Changing a Nanobody Against a DUF6894 Family Protein

The target was a DUF6894 family protein from unclassified Devosia: MPRFFFDIHDSDGLFRDDAGLELENMDVAVGMARRTLSDMVRDAFRDSQTTELSVQIRDGSQGPVVLTVKLETRDEAEDQSR

The starting nanobody, numbered sequentially along its chain, was: QVQLVESGGGLVQSGDSLRLSCTASGRTYYIYIMGWYRQAPGKRRELVADIALNDKTNYADSVKGRFTISRDNTKDTVYLQMNSLKPEDTAVYYCNAHSMKGNKDYWGKGTQVTVSS

This is the structural model for those sequences.
Amino acid sequence: MPRFFFDIHDSDGLFRDDAGLELENMDVAVGMARRTLSDMVRDAFRDSQTTELSVQIRDGSQGPVVLTVKLETRDEAEDQSR
Amino acid sequence: QVQLVESGGGLVQSGDSLRLSCTASGRTYYIYIMGWYRQAPGKRRELVADIALNDKTNYADSVKGRFTISRDNTKDTVYLQMNSLKPEDTAVYYCNAHSMKGNKDYWGKGTQVTVSS
């Protein structure tokens, strides 16, 4: 089975995955990353000023796949003044 | 960042069953493997069983067919069902969680399992 590496970007910074996990394919890896990222978002809403979260998936042969969520709070007055 | 709390240990007779549980709290969403290790007096800590996020399981040869690892729907609690217990299963059982963030391992304080003949 191919091995996938999950690099994390959260409020603590960037963390490279050196161990990885054996998974059937990239679709499975993306599904896991989406679940992890959804939980990261839930945590970020509770006690963080984090504006961006990401999980990058590397497998050594394909280009990396990156899932990114931007957390944004907009004031309607500021938004209209752009 | 992650705390692990075990329960379910105790004193039982040979042939009995026990069910261990371990609950993770904190920033658990980075955990991709949870499992159980055990350490008997004078011996090295050894893997008993683990389960990955994709539900792939591994077992030590000495427990295959007798022990079963599983997890609840939230993925924060893992269970070890221990059937047909033998005196050689006597050990402190430690919950372990491996984080993808920084390749860190978290450990519980352990729960004693004692199997009398």
């Amino acid at each position: 089975m191919p091995r996938f590496f999950f690099d994390i970007h959260d409020s603590d910074g960037l963390f490279r995955d050196d161990a990885g996990l054996e998974l059937e394919n990239m679709d499975v890896a993306v599904g896991m990353a989406r679940r992890t990222l959804s939980d990261m978002v839930r945590d970020a809403f509770r006690d963080s000023q984090t504006t961006e979260l990401s999980v990058q998936i590397r497998d050594g042969s394909q280009g990396p796949v990156v899932l990114t969520v931007k957390l944004e709070t907009r004031d309607e007055a500021e938004d209209q003044s752009r | 960042q992650v705390q692990l709390v075990e329960s379910g240990g105790g004193l039982v007779q040979s042939g009995d069953s026990l069910r261990l549980s371990c609950t993770a709290s904190g920033r658990t969403y980075y955990i991709y493997i949870m499992g159980w290790y055990r350490q008997a007096p004078g011996k090295r800590r050894e893997l008993v069983a683990d389960i990955a996020l994709n539900d792939k399981t591994n077992y030590a040869d000495s427990v295959k067919g007798r022990f079963t690892i599983s997890r609840d729907n939230t993925k924060d609690t893992v269970y070890l069902q221990m059937n047909s217990l033998k005196p050689e299963d006597t050990a402190v059982y430690y919950c372990n969680a491996h984080s993808m963030k920084g390749n860190k391992d978290y450990w519980g304080k352990g729960t004693q399992v004692t199997v009398s003949s």

All structures and outcomes here were predicted by computation, and none was measured.

1. Where Y to G at position 30 and H to N at position 98 were made, the binder's predicted affinity slipped. In CDR1, Y30 had packed against target I8 and M40 and hydrogen-bonded to D10, whereas glycine, lacking a side chain, only grazed I8. In CDR3, H98 had merely brushed target A19, so the missing ring was the likelier cause. The starting design remained the parent sequence.

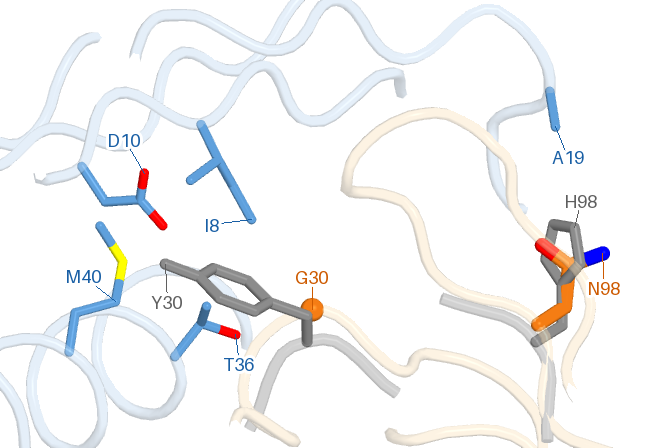
Y to G at position 30 and H to N at position 98, with old side chains gray, new ones orange, and target residues including I8, D10, A19 and M40 blue. Each close-up shows one of several predicted models, with close polar atoms joined by dashes; the description keeps to bonds found in a majority of the models.

2. Under N to V at position 54 and K to M at position 101, predicted affinity moved sharply downward. In CDR2, N54 had rested on target L23, while K101 in CDR3 had formed salt bridges with target D10 and D12 and lain against F15. The mutant could not be placed reliably, but losing a positive charge beside two aspartates plausibly hurt.

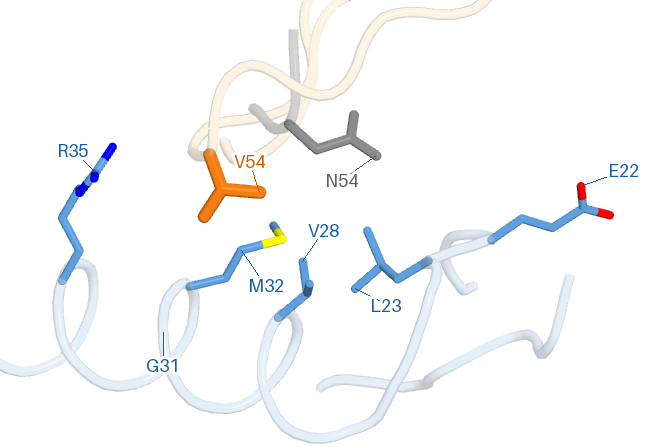
N to V at position 54, with target E22, L23 and M32.

3. According to the model, Y to L at position 29 with N to I at position 103 likely diminished binding. Binder Y29 had lain against the target's helical residues D39, M40 and D43, hydrogen-bonding to the last, which a leucine side chain cannot do. Binder N103 had only skimmed target R16 to A19. The mutant's own contacts were uncertain.

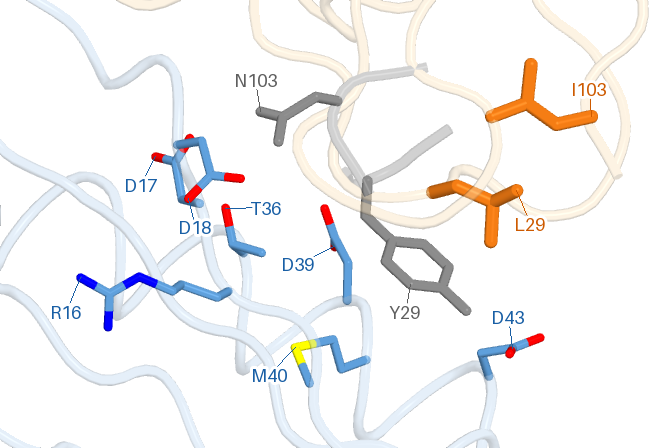
Y to L at position 29 and N to I at position 103, overlaid on the earlier pose, with target D17, D18, M40 and D43.

4. The mutant with Y to H at position 30 and N to Y at position 103 was predicted to bind less tightly than the parent sequence. Binder H30 lost the tyrosine's contacts with target D10 and M40 and scarcely reached I8. Binder Y103 gained packing and a hydrogen bond with target D18, apparently too little to compensate.

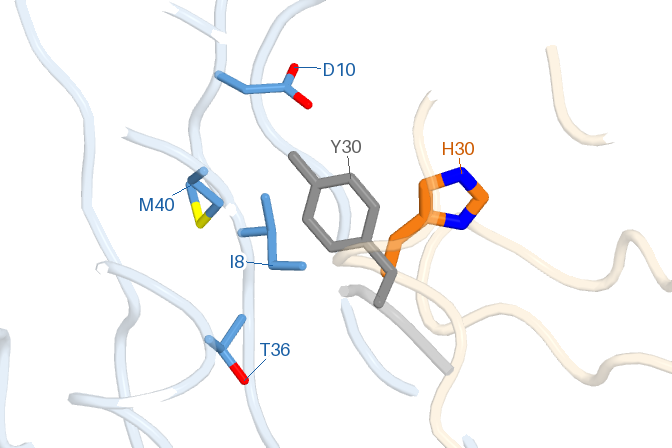
Y to H at position 30, with target I8, D10 and M40.

5. Where R to H at position 27 and Y to V at position 30 were made, modelled affinity fell. In CDR1, R27 had formed salt bridges with target D10, D12 and D43. No dependable structure emerged, but the shorter, mostly neutral histidine should suit those acids poorly, and valine lacks tyrosine's reach and hydroxyl.

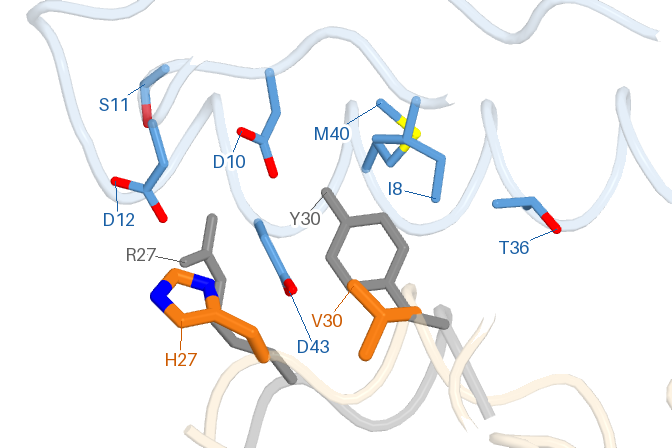
R to H at position 27 and Y to V at position 30, with target I8, D10, D12 and D43.

6. Under Y to H at both positions 29 and 30, computed affinity moved far downward. The two tyrosines had shared target M40 and hydrogen-bonded to D43 and D10, respectively. Smaller, more polar rings may have covered this surface badly, although the mutant's placement was too uncertain to confirm it.

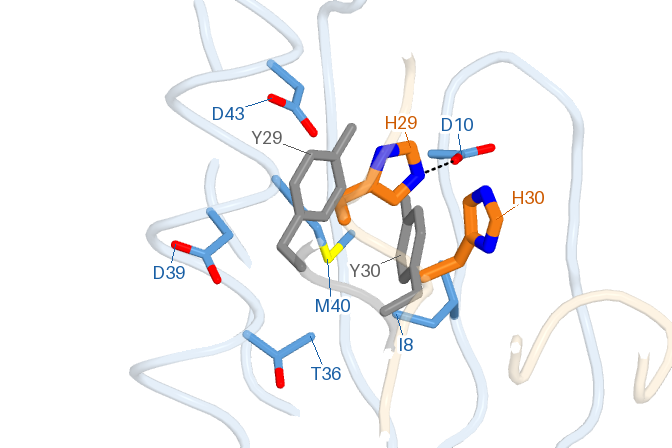
Y to H at positions 29 and 30, with target D10, M40 and D43.

7. From what the model said, Y to F at position 30 with I to N at position 33 likely weakened binding. Phenylalanine still packed against target M40, but lost the packing on I8 and, having no hydroxyl, the bond to D10. This suggested a role for the hydroxyl, though the change at position 33, which removed a faint contact with target L21, could also have contributed.

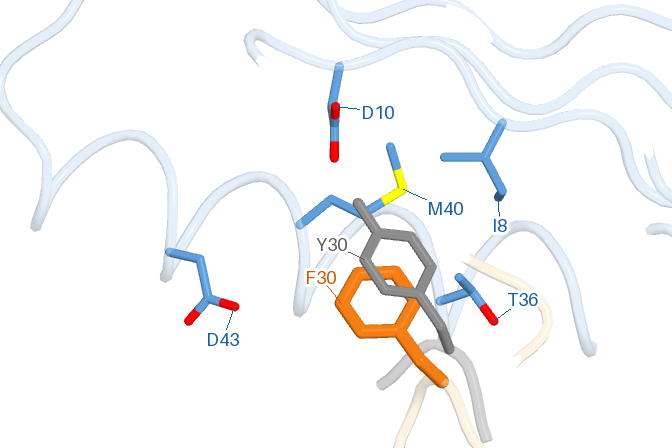
Y to F at position 30, with target I8, D10 and M40.

8. With Y to R at position 29 and N to S at position 54, the modelled complex held less tightly than that of the parent sequence. Binder R29 formed a salt bridge with target D43 but no longer covered M40, and binder S54 lost touch with target L23. Binder Y32 also stopped packing against target G20. The new charge pair seemingly did not repay the lost packing.

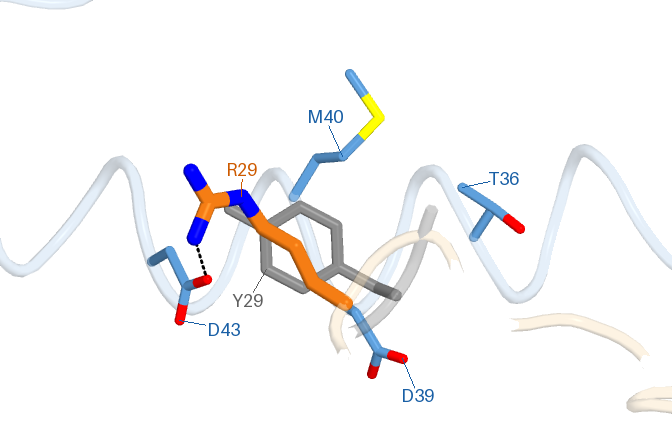
Y to R at position 29, with target D39, M40 and D43.

9. Where Y to W at position 30 and L to N at position 53 were made, predicted affinity declined. Tryptophan may have been too bulky for the site by target I8 and M40, and polar asparagine a poor substitute for the leucine against target M32. Without a trustworthy structure, both explanations remained conjecture.

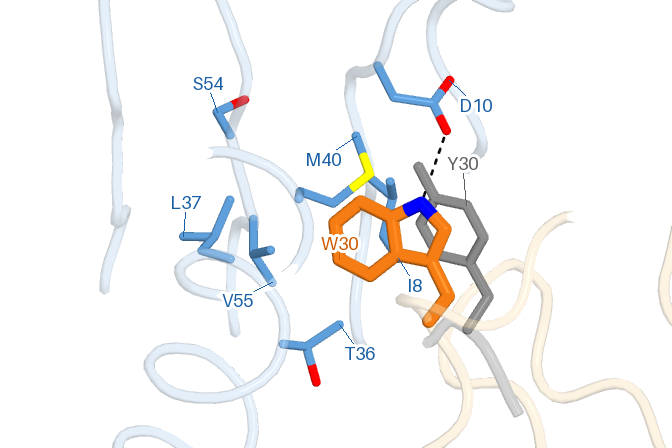
Y to W at position 30, with target I8, D10 and M40.

10. Under Y to M at position 29 and M to Y at position 100, expected affinity moved downward. The first change removed the hydroxyl that had bonded to target D43. The second put a rigid ring where flexible methionine had fitted against target F6 and I8. Either might have hurt, but the new contacts could not be established.

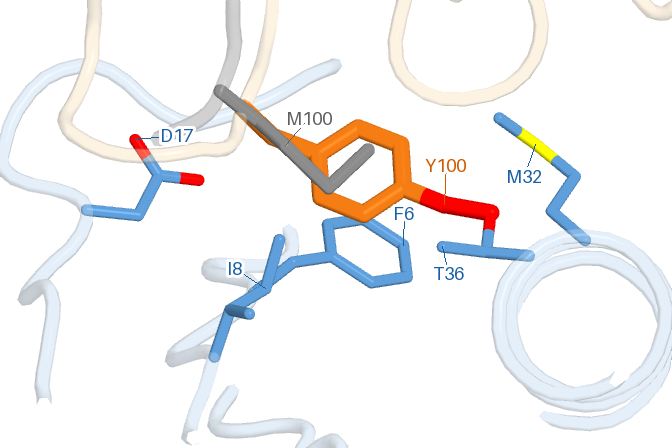
M to Y at position 100, with target F6 and I8.

11. According to the model, L to V at position 53 with M to V at position 100 likely enhanced binding. Both valines kept the earlier packing, V53 against target M32 and V100 against target F6 and I8. Meanwhile target T36 gained packing from binder Y30, a hydrogen bond with Y32 and a backbone hydrogen bond with Y29, although Y32 stopped packing against target G20. The smaller side chains may have let CDR1 settle against the helix. This mutant became the parent sequence.

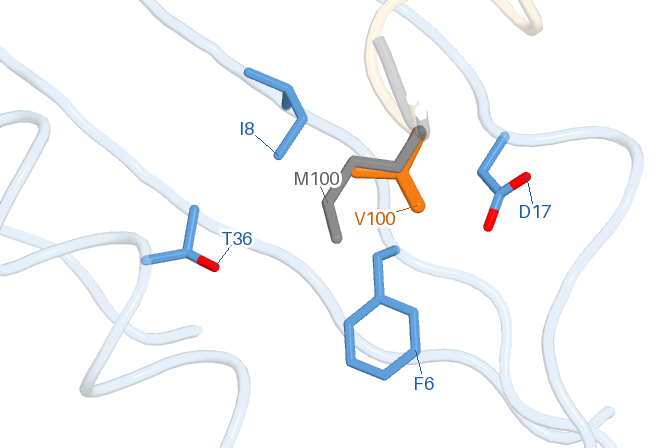
M to V at position 100, with target F6, I8 and T36.

12. The mutant with Y to R at position 32 and A to I at position 52 was predicted to bind more tightly than the parent sequence. Binder Y32 had contacted target F6, M32 and T36, whereas R32 formed a salt bridge with target D17 and lay against L21. Binder I52 only brushed that leucine, on which alanine had packed. The binder shifted: its R27 gained bonds to target S11 and D43, and its Y29 reached target I8 while losing hydrogen bonds to T36 and D43. Better pairing with the acidic surface probably helped, and both changes were carried into the parent sequence.

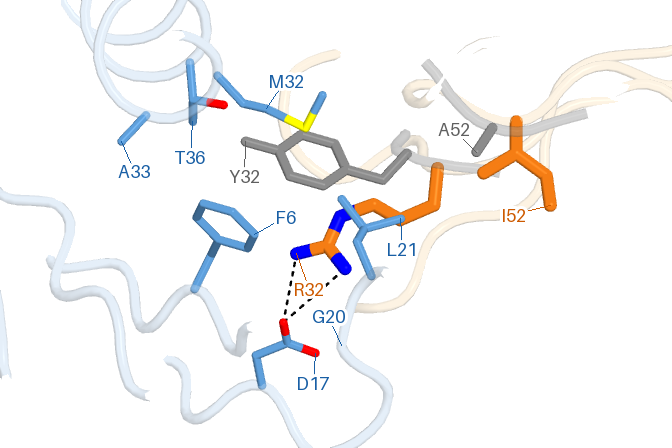
Y to R at position 32 and A to I at position 52, with target D17, L21 and T36.

13. Where V to L at position 53 and V to M at position 100 were made, predicted affinity dropped steeply. These changes restored the original residues. Binder L53 packed against target M32 alone, where valine had also covered L21, while binder M100 added target I8 to the contact with F15. The compact valines seemed to fit better, although the contacts hardly explained so large a loss.

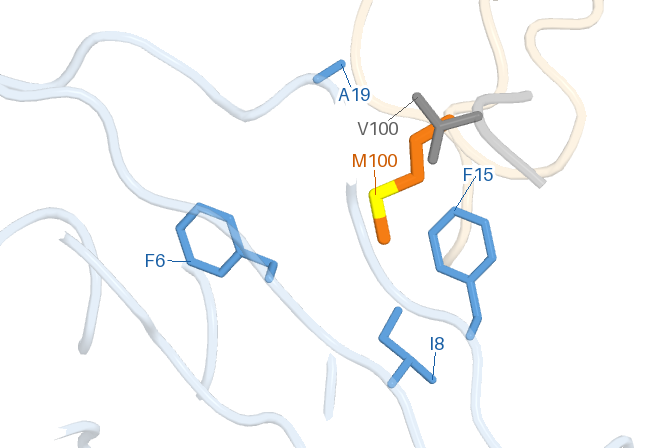
V to M at position 100, with target I8 and F15.

14. Under Y to M at position 30 and K to R at position 101, modelled affinity moved far downward. Binder M30 still packed against target I8 and F15 but lost the hydrogen bond to D10, and neighbouring Y29 came off target I8. Binder R101 kept lysine's contacts and added a salt bridge with target D10. The result again pointed to the tyrosine, without clearing the bulkier arginine.

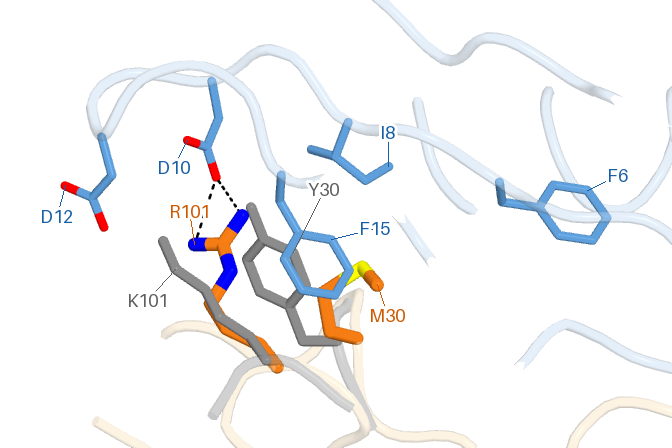
Y to M at position 30 and K to R at position 101, with target I8, D10, D12 and F15.

15. From what the model said, R to T at position 27 with Y to N at position 29 likely diminished binding greatly. Threonine lost arginine's bonds to target D10, S11, D12 and D43, and asparagine replaced tyrosine's broad packing with a hydrogen bond to D43. The binder shifted, its R32 leaving target D17 and L21 for T36. The original pair had apparently anchored CDR1.

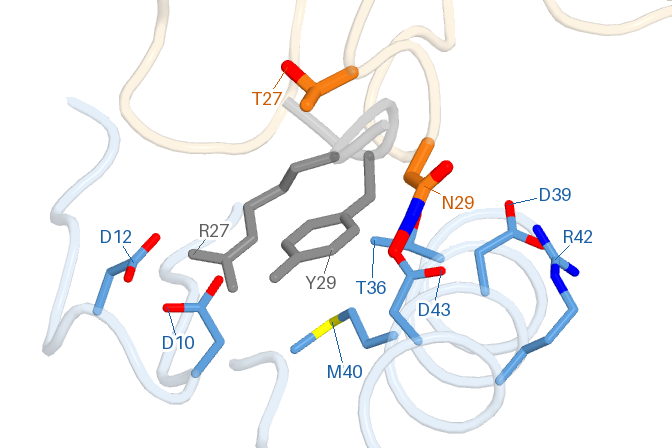
R to T at position 27 and Y to N at position 29, with target D10, D12, M40 and D43.

16. With V to N at position 53 and V to M at position 100, the modelled complex held far less tightly than that of the parent sequence. Binder N53 only grazed target L21 and M32, nonpolar side chains that valine had covered. Binder M100 lay against target F15 as valine had, so the visible loss was at position 53, though neither change was tested alone.

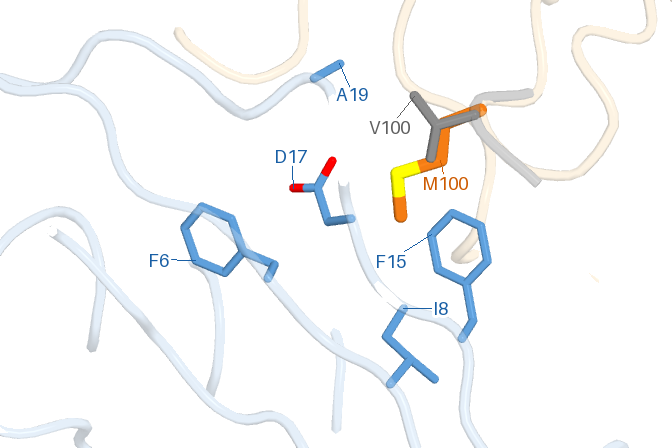
V to M at position 100, with target F6, I8 and F15.

17. Where I to T at position 33 and V to M at position 100 were made, predicted affinity slipped. Neither residue at position 33 held a lasting contact, and position 100 still met target F15, so the contacts offered no explanation. The loss was milder than in mutants 13 and 16, which shared M100, hinting that their changes at position 53 had carried a cost.

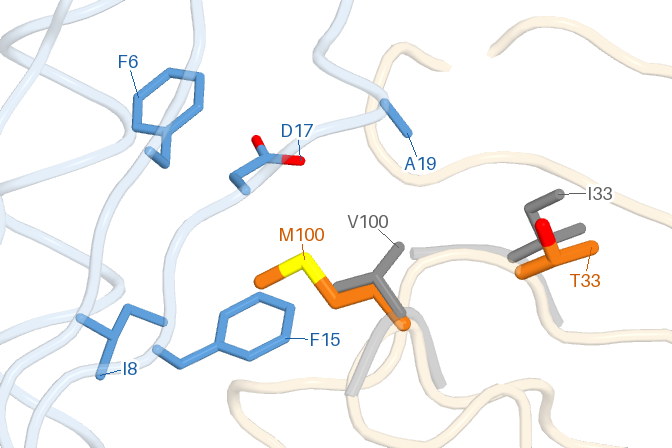
I to T at position 33 and V to M at position 100, with target I8, F15 and D17.

18. Under R to K at position 27 and N to Y at position 54, computed affinity moved sharply downward. Lysine kept the bonds to target D10, S11 and D12 but missed D43, perhaps for lack of reach. Binder Y54 exchanged a hydrogen bond to the backbone of target E22 for contacts with M32 and R35, while binder V53 lost its packing against target L21 and M32. The large ring may have displaced its neighbour.

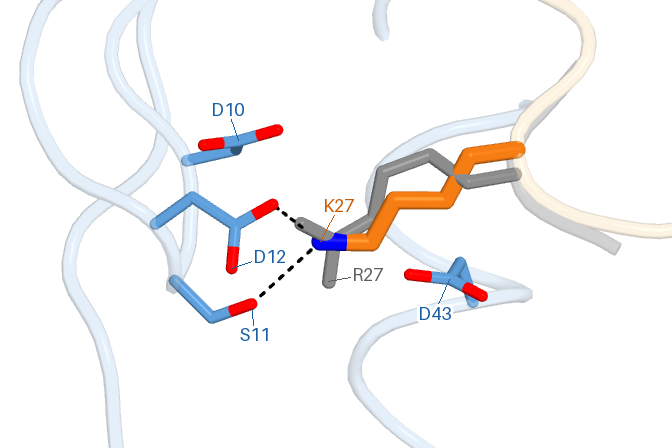
R to K at position 27, with target D10, S11, D12 and D43.

The best design was mutant 12, which carried R32, I52, V53 and V100. Its interface was modelled with confidence, and it was predicted to bind far better than the starting design. Its sequence was: QVQLVESGGGLVQSGDSLRLSCTASGRTYYIRIMGWYRQAPGKRRELVADIIVNDKTNYADSVKGRFTISRDNTKDTVYLQMNSLKPEDTAVYYCNAHSVKGNKDYWGKGTQVTVSS

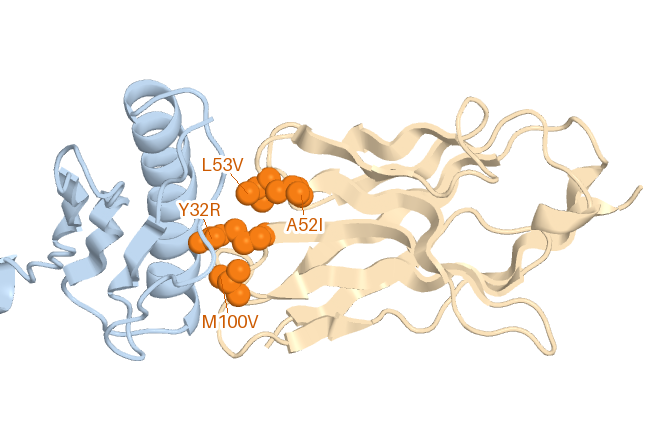
The final complex, with the target pale blue, the binder pale orange and side chains that differ from the start as orange spheres.

The predictions favored a binder that met this target's acids with positive charge: R27 against target D10, D12 and D43, R32 against target D17, and K101 against target D12. They favored tyrosines at binder positions 29 and 30, which together covered target I8, F15 and M40 while hydrogen-bonding to D10. Compact nonpolar valines suited position 53, against target L21 and M32, and position 100, against target F15. Asparagine at position 54 supplied a hydrogen bond to the target backbone.

The predictions disfavored every mutant that replaced binder R27, Y29, Y30, N54 or K101, even with a similar residue. They also argued against leucine or asparagine at position 53 and the larger methionine or tyrosine at position 100. Because the changes came in pairs, each of these single-position preferences remained an inference.